The binder, a nanobody, covers a largely helical surface of a phage tail assembly protein from a marine sediment metagenome. Hydrophobic side chains lie among charged ones there, beside a loop near the end of the target chain.

Target sequence: MEEIESKVPKLEIDAKNRIVEQTKEIPLIVNGKKTMITIRKLSTGVRNKIRSECSKTTILGGQPQVKVDELEIQEKILAKAIVKAPFEISVEGIKSLPCEVTDYIFEAYTLFAEPTLKKNLE

Starting nanobody: QVQLVESGGGSAQPGGSLRLSCAVSGSSFFIFLMGWFRQAPGKQRELVARISRSGKKKNYADSVKGRFTISRDNGWNTVYLQSNSLKPEDSAVYYCNVNAFHFGDFLLAYYWGQGTQVTVSS

Predicted structure:
């Protein structure tokens, strides 16, 4: 049984009552050398805007269907979440990365920044 | 909605082989990890093998190393467990497990299959 305490989110506020941006460094091997990429948690506003921009309504069989563009979401999330990296930090820069690199960074971001739905089987 | 369909279970003789499959279907998800757990009567569910999205990181329980091989097909979102040199102690219900990020809800979730029985006769 998972404890509620493990899911209590943390908020950091500085001495001027401003929200402190939460970041994490993750490793990437670049040209044979370990390099650190810095990622951050996204604000609610940024996340909501990305979700809205990447959601499209289409008509299929006379019925509206809401579909999300998963690759566009992934790219926009990373373009906003990466703070420091040895490559261009933009949607275009993310698109030019090998898929395995993009997937690795995205996994690290989601584990760091997004809530977990626990116990969908018990 | 993520759905998992397991197949390939059944009966085998000692020394025999079975190939388990788990197909993951649904939309709006990004799978980080796929794997197999097993549970024999009266015992706790234990990890058998898991594989990262890229296929480059694989983990095996000590009891199956050298005999079981995990693999995945990203085109069909399918994970396989090739189970060779089967022993009576491998008899258990085998469960597929998937860790995924859902793009629509922006959350991580664990998904489990219903299980498939593997029985190795003595």
């Amino acid at each position: 049984m998972e404890e509620i305490e493990s899911k209590v989110p943390k908020l950091e506020i500085d001495a001027k009552n401003r929200i402190v941006e939460q970041t994490k460094e993750i490793p990437l091997i670049v040209n044979g050398k370990k390099t650190m990429i810095t990622i951050r948690k996204l604000s609610t506003g940024v996340r909501n805007k990305i979700r809205s921009e990447c959601s499209k309504t289409t008509i299929l069989g006379g019925q509206p269907q809401v579909k999300v563009d998963e690759l566009e979401i992934q790219e926009k999330i990373l373009a906003k979440a990466i703070v420091k990296a040895p490559f261009e930090i933009s949607v275009e820069g993310i698109k030019s990365l090998p898929c395995e690199v993009t997937d690795y960074i995205f996994e690290a971001y989601t584990l760091f920044a997004e809530p977990t739905l626990k116990k969908n089987l018990e | 909605q993520v759905q998992l369909v397991e197949s390939g279970g059944g009966s085998a003789q000692p020394g025999g082989s079975l190939r388990l499959s788990c197909a993951v279907s649904g939309s709006s998800f990004f799978i980080f990890l796929m794997g197999w757990f097993r549970q024999a009567p009266g015992k706790q569910r234990e990890l058998v093998a898991r594989i990262s999205r890229s296929g480059k990181k694989k983990n095996y329980a000590d009891s199956v190393k050298g005999r079981f091989t995990i693999s995945r097909d990203n085109g069909w979102n399918t994970v396989y467990l090739q189970s060779n040199s089967l022993k009576p102690e491998d008899s258990a219900v085998y469960y597929c497990n998937v860790n995924a990020f859902h793009f629509g809800d922006f959350l991580l979730a664990y998904y489990w299959g219903q299980g498939t029985q593997v029985t190795v006769s003595s």

All structures and outcomes here are computed predictions, plausible but untested by experiment. Numbering is sequential along each chain and follows no antibody scheme. Residues belong to the binder unless marked as the target's.

Q: Do p.Ser28Gly, p.Gly104Arg and p.Leu108Arg reduce how well the binder holds onto the target?

A: No, the predicted hold becomes firmer, and all three mutations carry forward. In CDR3, Arg108 keeps leucine's backbone hydrogen bonds to target Pro115 and Leu117, while adding a salt bridge to target Glu107 and a hydrogen bond to target Thr110. Positions 28 and 104 keep their backbone bonds. Arginine's long stem and charged tip plausibly suit position 108, though its contribution is not isolated.

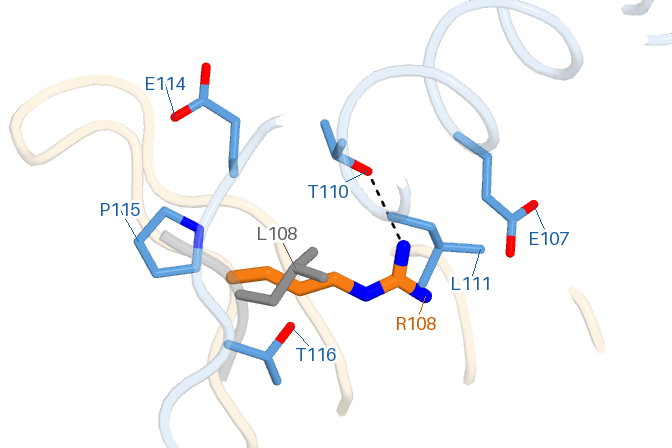
The p.Leu108Arg site, with the old side chain gray, the new one orange, and target residues including Glu107 and Thr110 blue. These views use one predicted model apiece and draw its polar contacts as dashes; a bond that most other predictions lack is treated as absent in the text.

Q: Should the pairing of p.Ser54Thr and p.Ala109Tyr be avoided?

A: Yes, predicted binding drops below that of the best design so far. Thr54 reaches target Tyr104, and position 109 shifts from target Leu117 to Lys118. Despite further gains along that loop, Phe32 leaves target Phe106 and Thr110, and Phe103 leaves target Ile77. The lost helix packing may outweigh the gains.

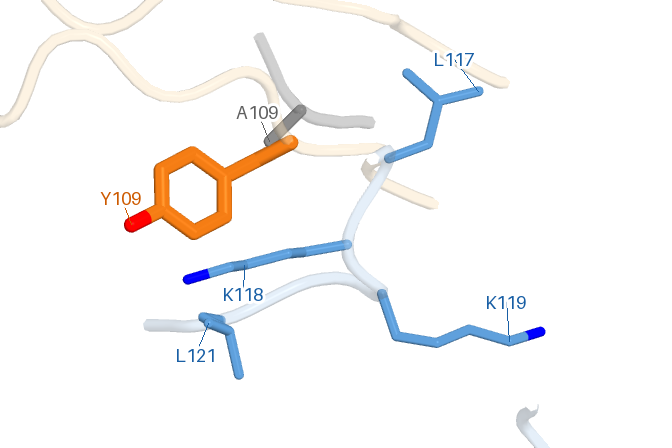
Mutation p.Ala109Tyr beside target Leu117, Lys118 and Lys119.

Q: Do p.Ala109Tyr and p.Tyr110Asp make the binder–target association less stable?

A: Yes, the modelled association is less stable. Tyr109 only grazes target Leu117, against which alanine rests, and Asp110 forms no salt bridge with the nearby target lysines. Arg108 also loses hydrogen bonds to target Thr110 and Pro115, suggesting a poorer fit along the loop.

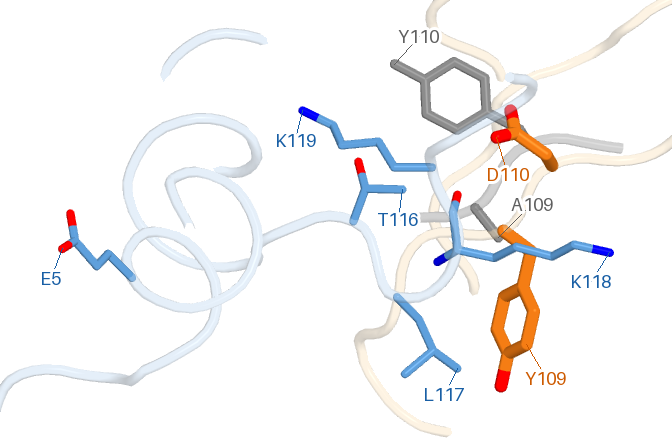
Mutations p.Tyr110Asp and p.Ala109Tyr near target Leu117, Lys118 and Lys119.

Q: Could you tell me whether p.Ser54Thr, p.Asp105Thr and p.Ala109Tyr improve affinity?

A: No, computed affinity drops. Both threonines make only glancing contact, and Tyr109 lies against target Leu117 as alanine does. Arg108 gains hydrogen bonds, but Phe32 trades target Phe106 and Thr110 for Leu111, and Phe103 leaves target Gln74. These mixed changes offer no clear cause.

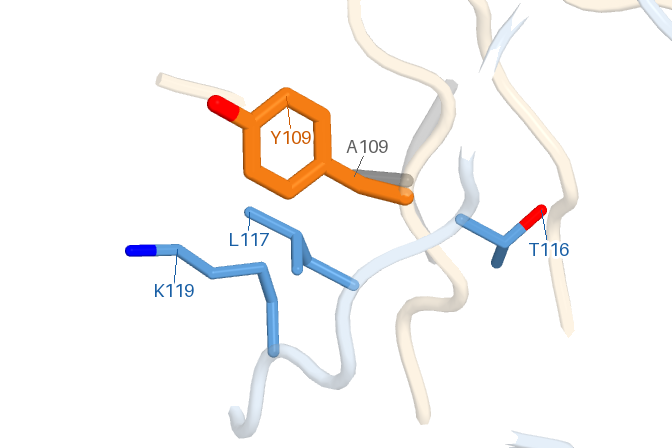
Mutation p.Ala109Tyr with target Thr116, Leu117 and Lys119.

Q: True or false: the variant with p.Arg53Leu and p.Leu107Ala binds less tightly than the best design so far.

A: True, it is predicted to bind far less tightly. Leu53 in CDR2 still meets target Asp103 but cannot form arginine's salt bridge. Ala107 keeps target Leu117 but no longer reaches target Pro115. Losing both a charge pair and hydrophobic coverage probably explains the large drop.

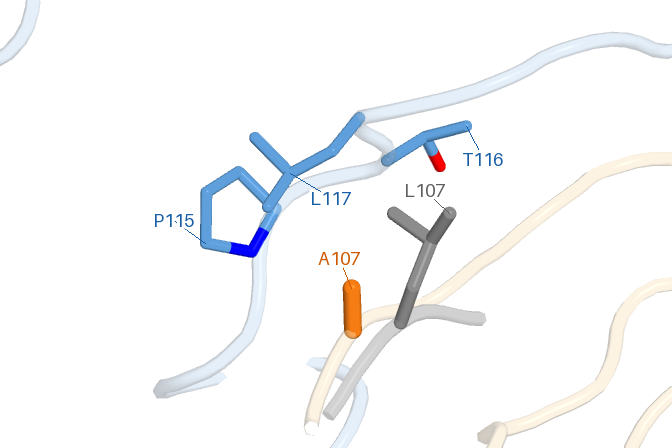
Mutation p.Leu107Ala against target Pro115, Thr116 and Leu117.

Q: Would you expect p.Gly28Ala with p.Tyr110Trp to improve, impair or maintain binding?

A: The pair is expected to impair it. Ala28 in CDR1 touches target Val68 but loses the backbone hydrogen bond to target Glu70. Trp110, like tyrosine, only skims the target loop, so its extra bulk seems to offer no compensation.

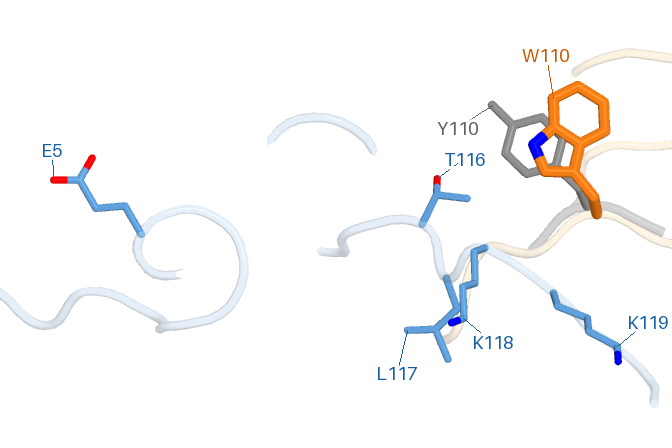
Mutation p.Tyr110Trp near target Leu117 and Lys118.

Q: May I ask whether p.Ser27Asp, p.Gly28Lys and p.Tyr111His reduce the binder's hold?

A: Yes, the modelled hold is reduced. Lys28 replaces the backbone bond to target Glu70 with a salt bridge and bonds to the backbone of target Val68, while Asp27 and His111 make no lasting contact. Losses elsewhere may cost more: Phe32 leaves target Phe106, Phe103 leaves target Ile77, and Arg108 loses its bond to target Thr110.

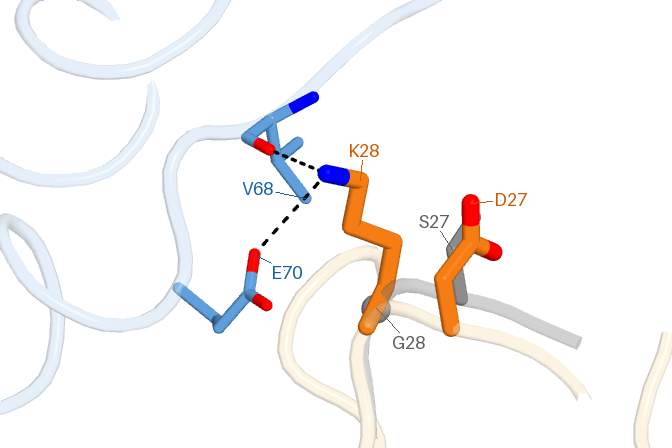
Mutations p.Gly28Lys and p.Ser27Asp beside target Val68 and Glu70.

Q: Should p.Phe103Arg with p.Tyr110Leu be avoided?

A: Yes, computed binding drops. Phe103 in CDR3 nestles among target Glu70, Ile73, Gln74, Ile77 and Phe106, of which arginine retains only the polar Glu70 and Gln74. A charged group seems a poor substitute for the ring here. Gly28 also loses its bond to target Glu70, and Leu110's new packing and backbone bonds along the target loop apparently fall short.

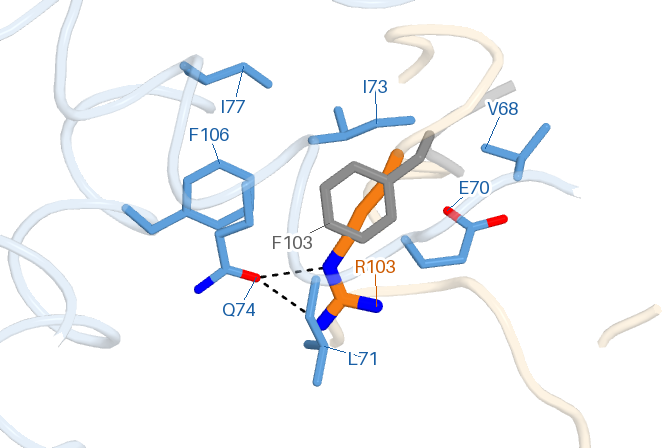
Mutation p.Phe103Arg among target Glu70, Ile73, Gln74 and Ile77.

Q: Do p.Phe32Val and p.Asp105Thr make the association less stable?

A: No, the predicted association becomes more stable, and both mutations are kept. Val32 rests on target Leu111, whereas phenylalanine covers target Phe106, Glu107 and Thr110. Leu33 now reaches target Leu111 too, Phe30 meets target Glu107, and Ser52 hydrogen-bonds to that glutamate. The smaller side chain may let its neighbours settle closer, although Phe103 and Arg104 lose contacts. Thr105 hardly meets the target, but removing aspartate's charge could also matter.

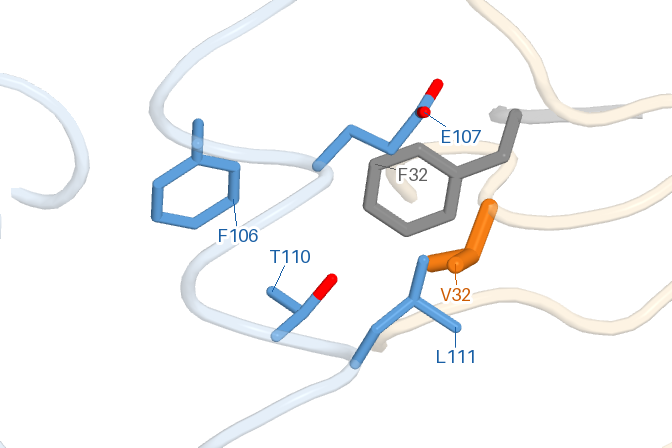
Mutation p.Phe32Val with target Phe106, Glu107, Thr110 and Leu111.

Q: Would you kindly say whether p.Ser52Pro and p.Arg53Lys improve affinity?

A: No, predicted affinity drops. Proline touches target Glu107 but has no hydroxyl to preserve serine's hydrogen bond. Lys53 stays beside target Asp103 without arginine's salt bridge, suggesting that geometry matters as well as charge.

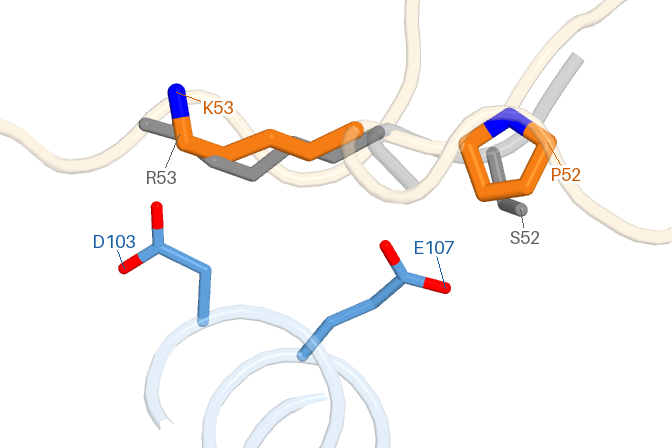
Mutations p.Arg53Lys and p.Ser52Pro facing target Asp103 and Glu107.

Q: True or false: the variant with p.Phe30His, p.Val32Tyr and p.Ser52Lys binds less tightly than the best design so far.

A: True, its modelled binding is weaker. His30 keeps target Phe106 but loses target Asp103 and Glu107, and positions 32 and 33 both leave target Leu111. Lys52 forms a salt bridge to target Glu107, yet Arg53 and Ser54 lose their backbone bonds to it. The larger residues may crowd this patch.

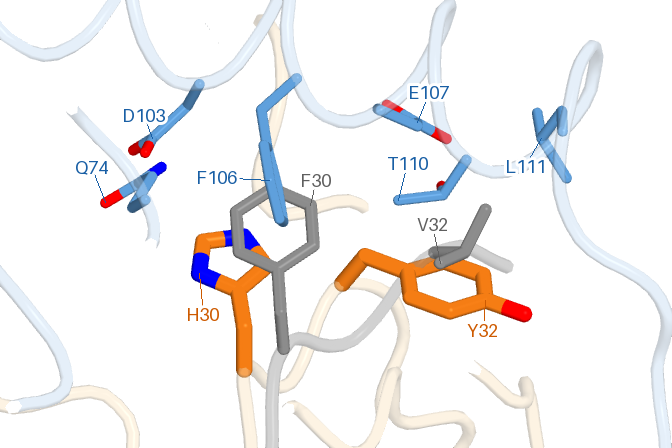
Mutations p.Phe30His and p.Val32Tyr near target Phe106, Glu107 and Leu111.

Q: Are p.Val32Thr, p.Ser52Met and p.Phe106Gln likely to improve, impair or maintain binding?

A: They are predicted to impair it severely. The variant cannot be placed reliably on the target, so only the old contacts offer clues. Binder Phe106 lies against target Arg47, Arg51, Ile73 and Ile77, and Val32 against target Leu111. Making both polar while removing Ser52's hydroxyl plausibly weakens several anchors at once.

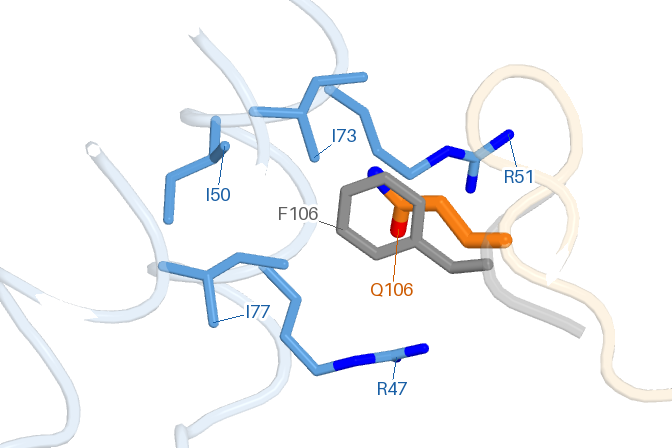
Mutation p.Phe106Gln laid onto the earlier design's pose, with target Arg47, Arg51, Ile73 and Ile77.

Q: Do p.Leu33Val, p.Ser52Arg and p.Tyr111Ser loosen the binder's hold?

A: No, the computed hold is about the same, and the mutations are not kept. The shorter Val33 nearly loses target Leu111, while Arg52 reaches it and forms a salt bridge to target Glu107. Arg53 and Ser54 each lose a hydrogen bond to that glutamate, so gains and losses may cancel. Position 111 has no steady contact either way.

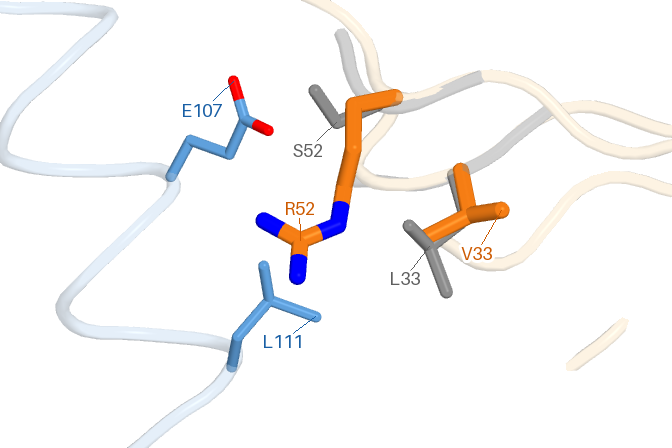
Mutations p.Ser52Arg and p.Leu33Val beside target Glu107 and Leu111.

Q: Should p.Ser27His, p.Asn99Leu and p.His102Ile be avoided?

A: Not necessarily; the set is roughly neutral for predicted binding, and the best design so far stands. All three positions have little or no target contact before or after. Leu107 and Arg108 regain contact with target Pro115, without an evident net benefit.

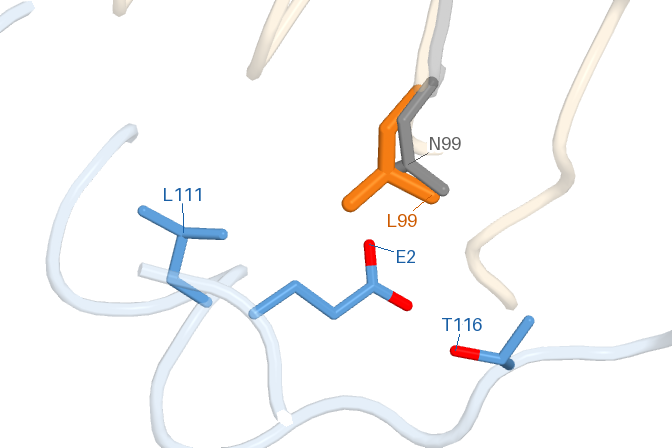
Mutation p.Asn99Leu near target Leu111 and Thr116.

Q: Do p.Phe30Glu and p.Ser54Lys destabilize the association?

A: Yes, the predicted association is far less stable. No trustworthy bound arrangement emerges, so the cause is uncertain. Glu30 would put negative charge where the ring meets acidic target Asp103 and Glu107, and Lys54 removes a hydroxyl that bonds to the same glutamate.

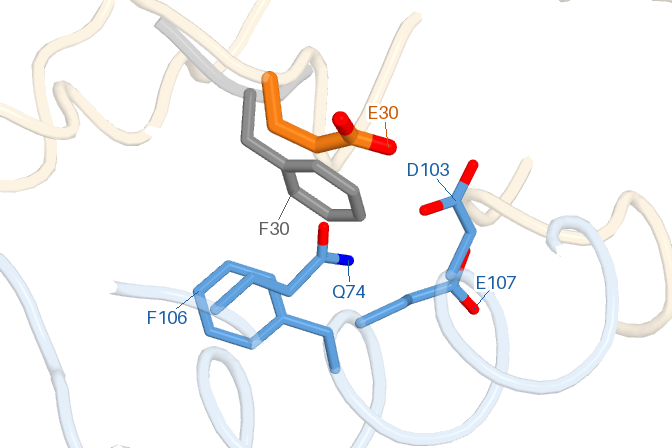
Mutation p.Phe30Glu laid onto the earlier design's pose, with target Asp103, Phe106 and Glu107.

Q: Could you tell me whether p.Lys56Val and p.Ala109Tyr improve affinity?

A: Yes, predicted affinity improves, and both mutations are kept. Val56 preserves lysine's contact with target Tyr104 using a compact, uncharged side chain. Tyr109 lies along target Leu117 and Lys119, whereas alanine touches target Leu121. Tyr109 also appears in three unsuccessful steps, so any benefit from its broader surface may depend on the surrounding sequence, or the gain may come from Val56.

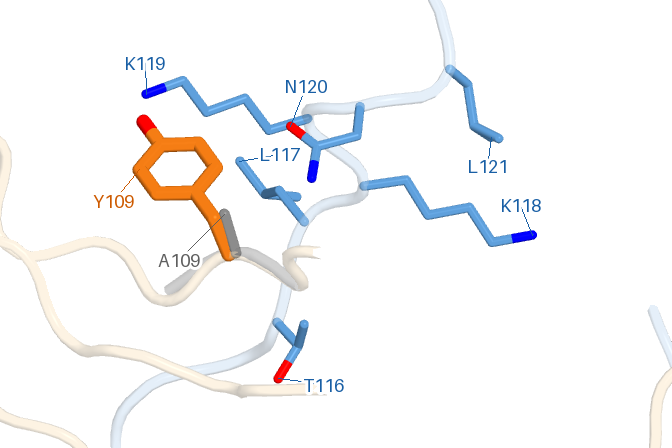
Mutation p.Ala109Tyr alongside target Leu117, Lys119 and Leu121.

The best design overall combines p.Ser28Gly, p.Phe32Val, p.Lys56Val, p.Gly104Arg, p.Asp105Thr, p.Leu108Arg and p.Ala109Tyr, and is predicted to bind far better than the starting nanobody.

Final sequence: QVQLVESGGGSAQPGGSLRLSCAVSGSGFFIVLMGWFRQAPGKQRELVARISRSGVKKNYADSVKGRFTISRDNGWNTVYLQSNSLKPEDSAVYYCNVNAFHFRTFLRYYYWGQGTQVTVSS

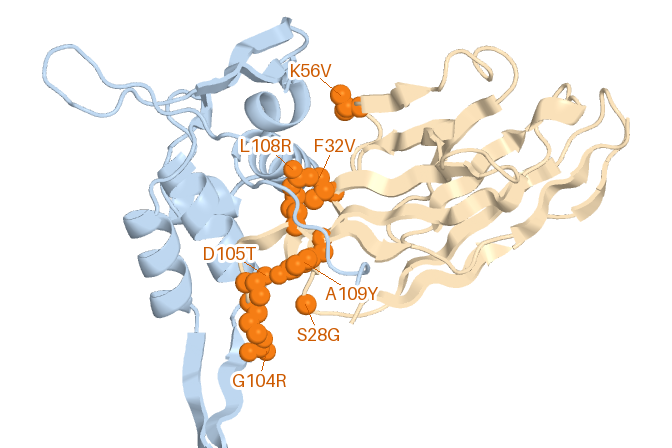
The final complex, with the target pale blue, the binder pale orange, and side chains that differ from the start as orange spheres.

Because every step combines mutations, preferences at single positions are inferences. On the target's helices, the predictions favor aromatic rings at binder positions 30, 103 and 106, alongside the unvaried Phe101, with aliphatic residues at 32 and 33 against target Leu111. In CDR2 they favor arginine at 53 to pair with target Asp103, and serines at 52 and 54 to bond with target Glu107, although Arg52 is tolerated in one combination. Along the target's loop they favor Leu107 and an arginine at 108 that bonds through both backbone and side chain. Tyr109 is favored there only in the design that also sets Val56 against target Tyr104.

The predictions argue against polar or charged replacements for the aromatic anchors, against giving up the salt bridge at 53 or the backbone bond at 28, and against adding a charge pair that disturbs established contacts nearby.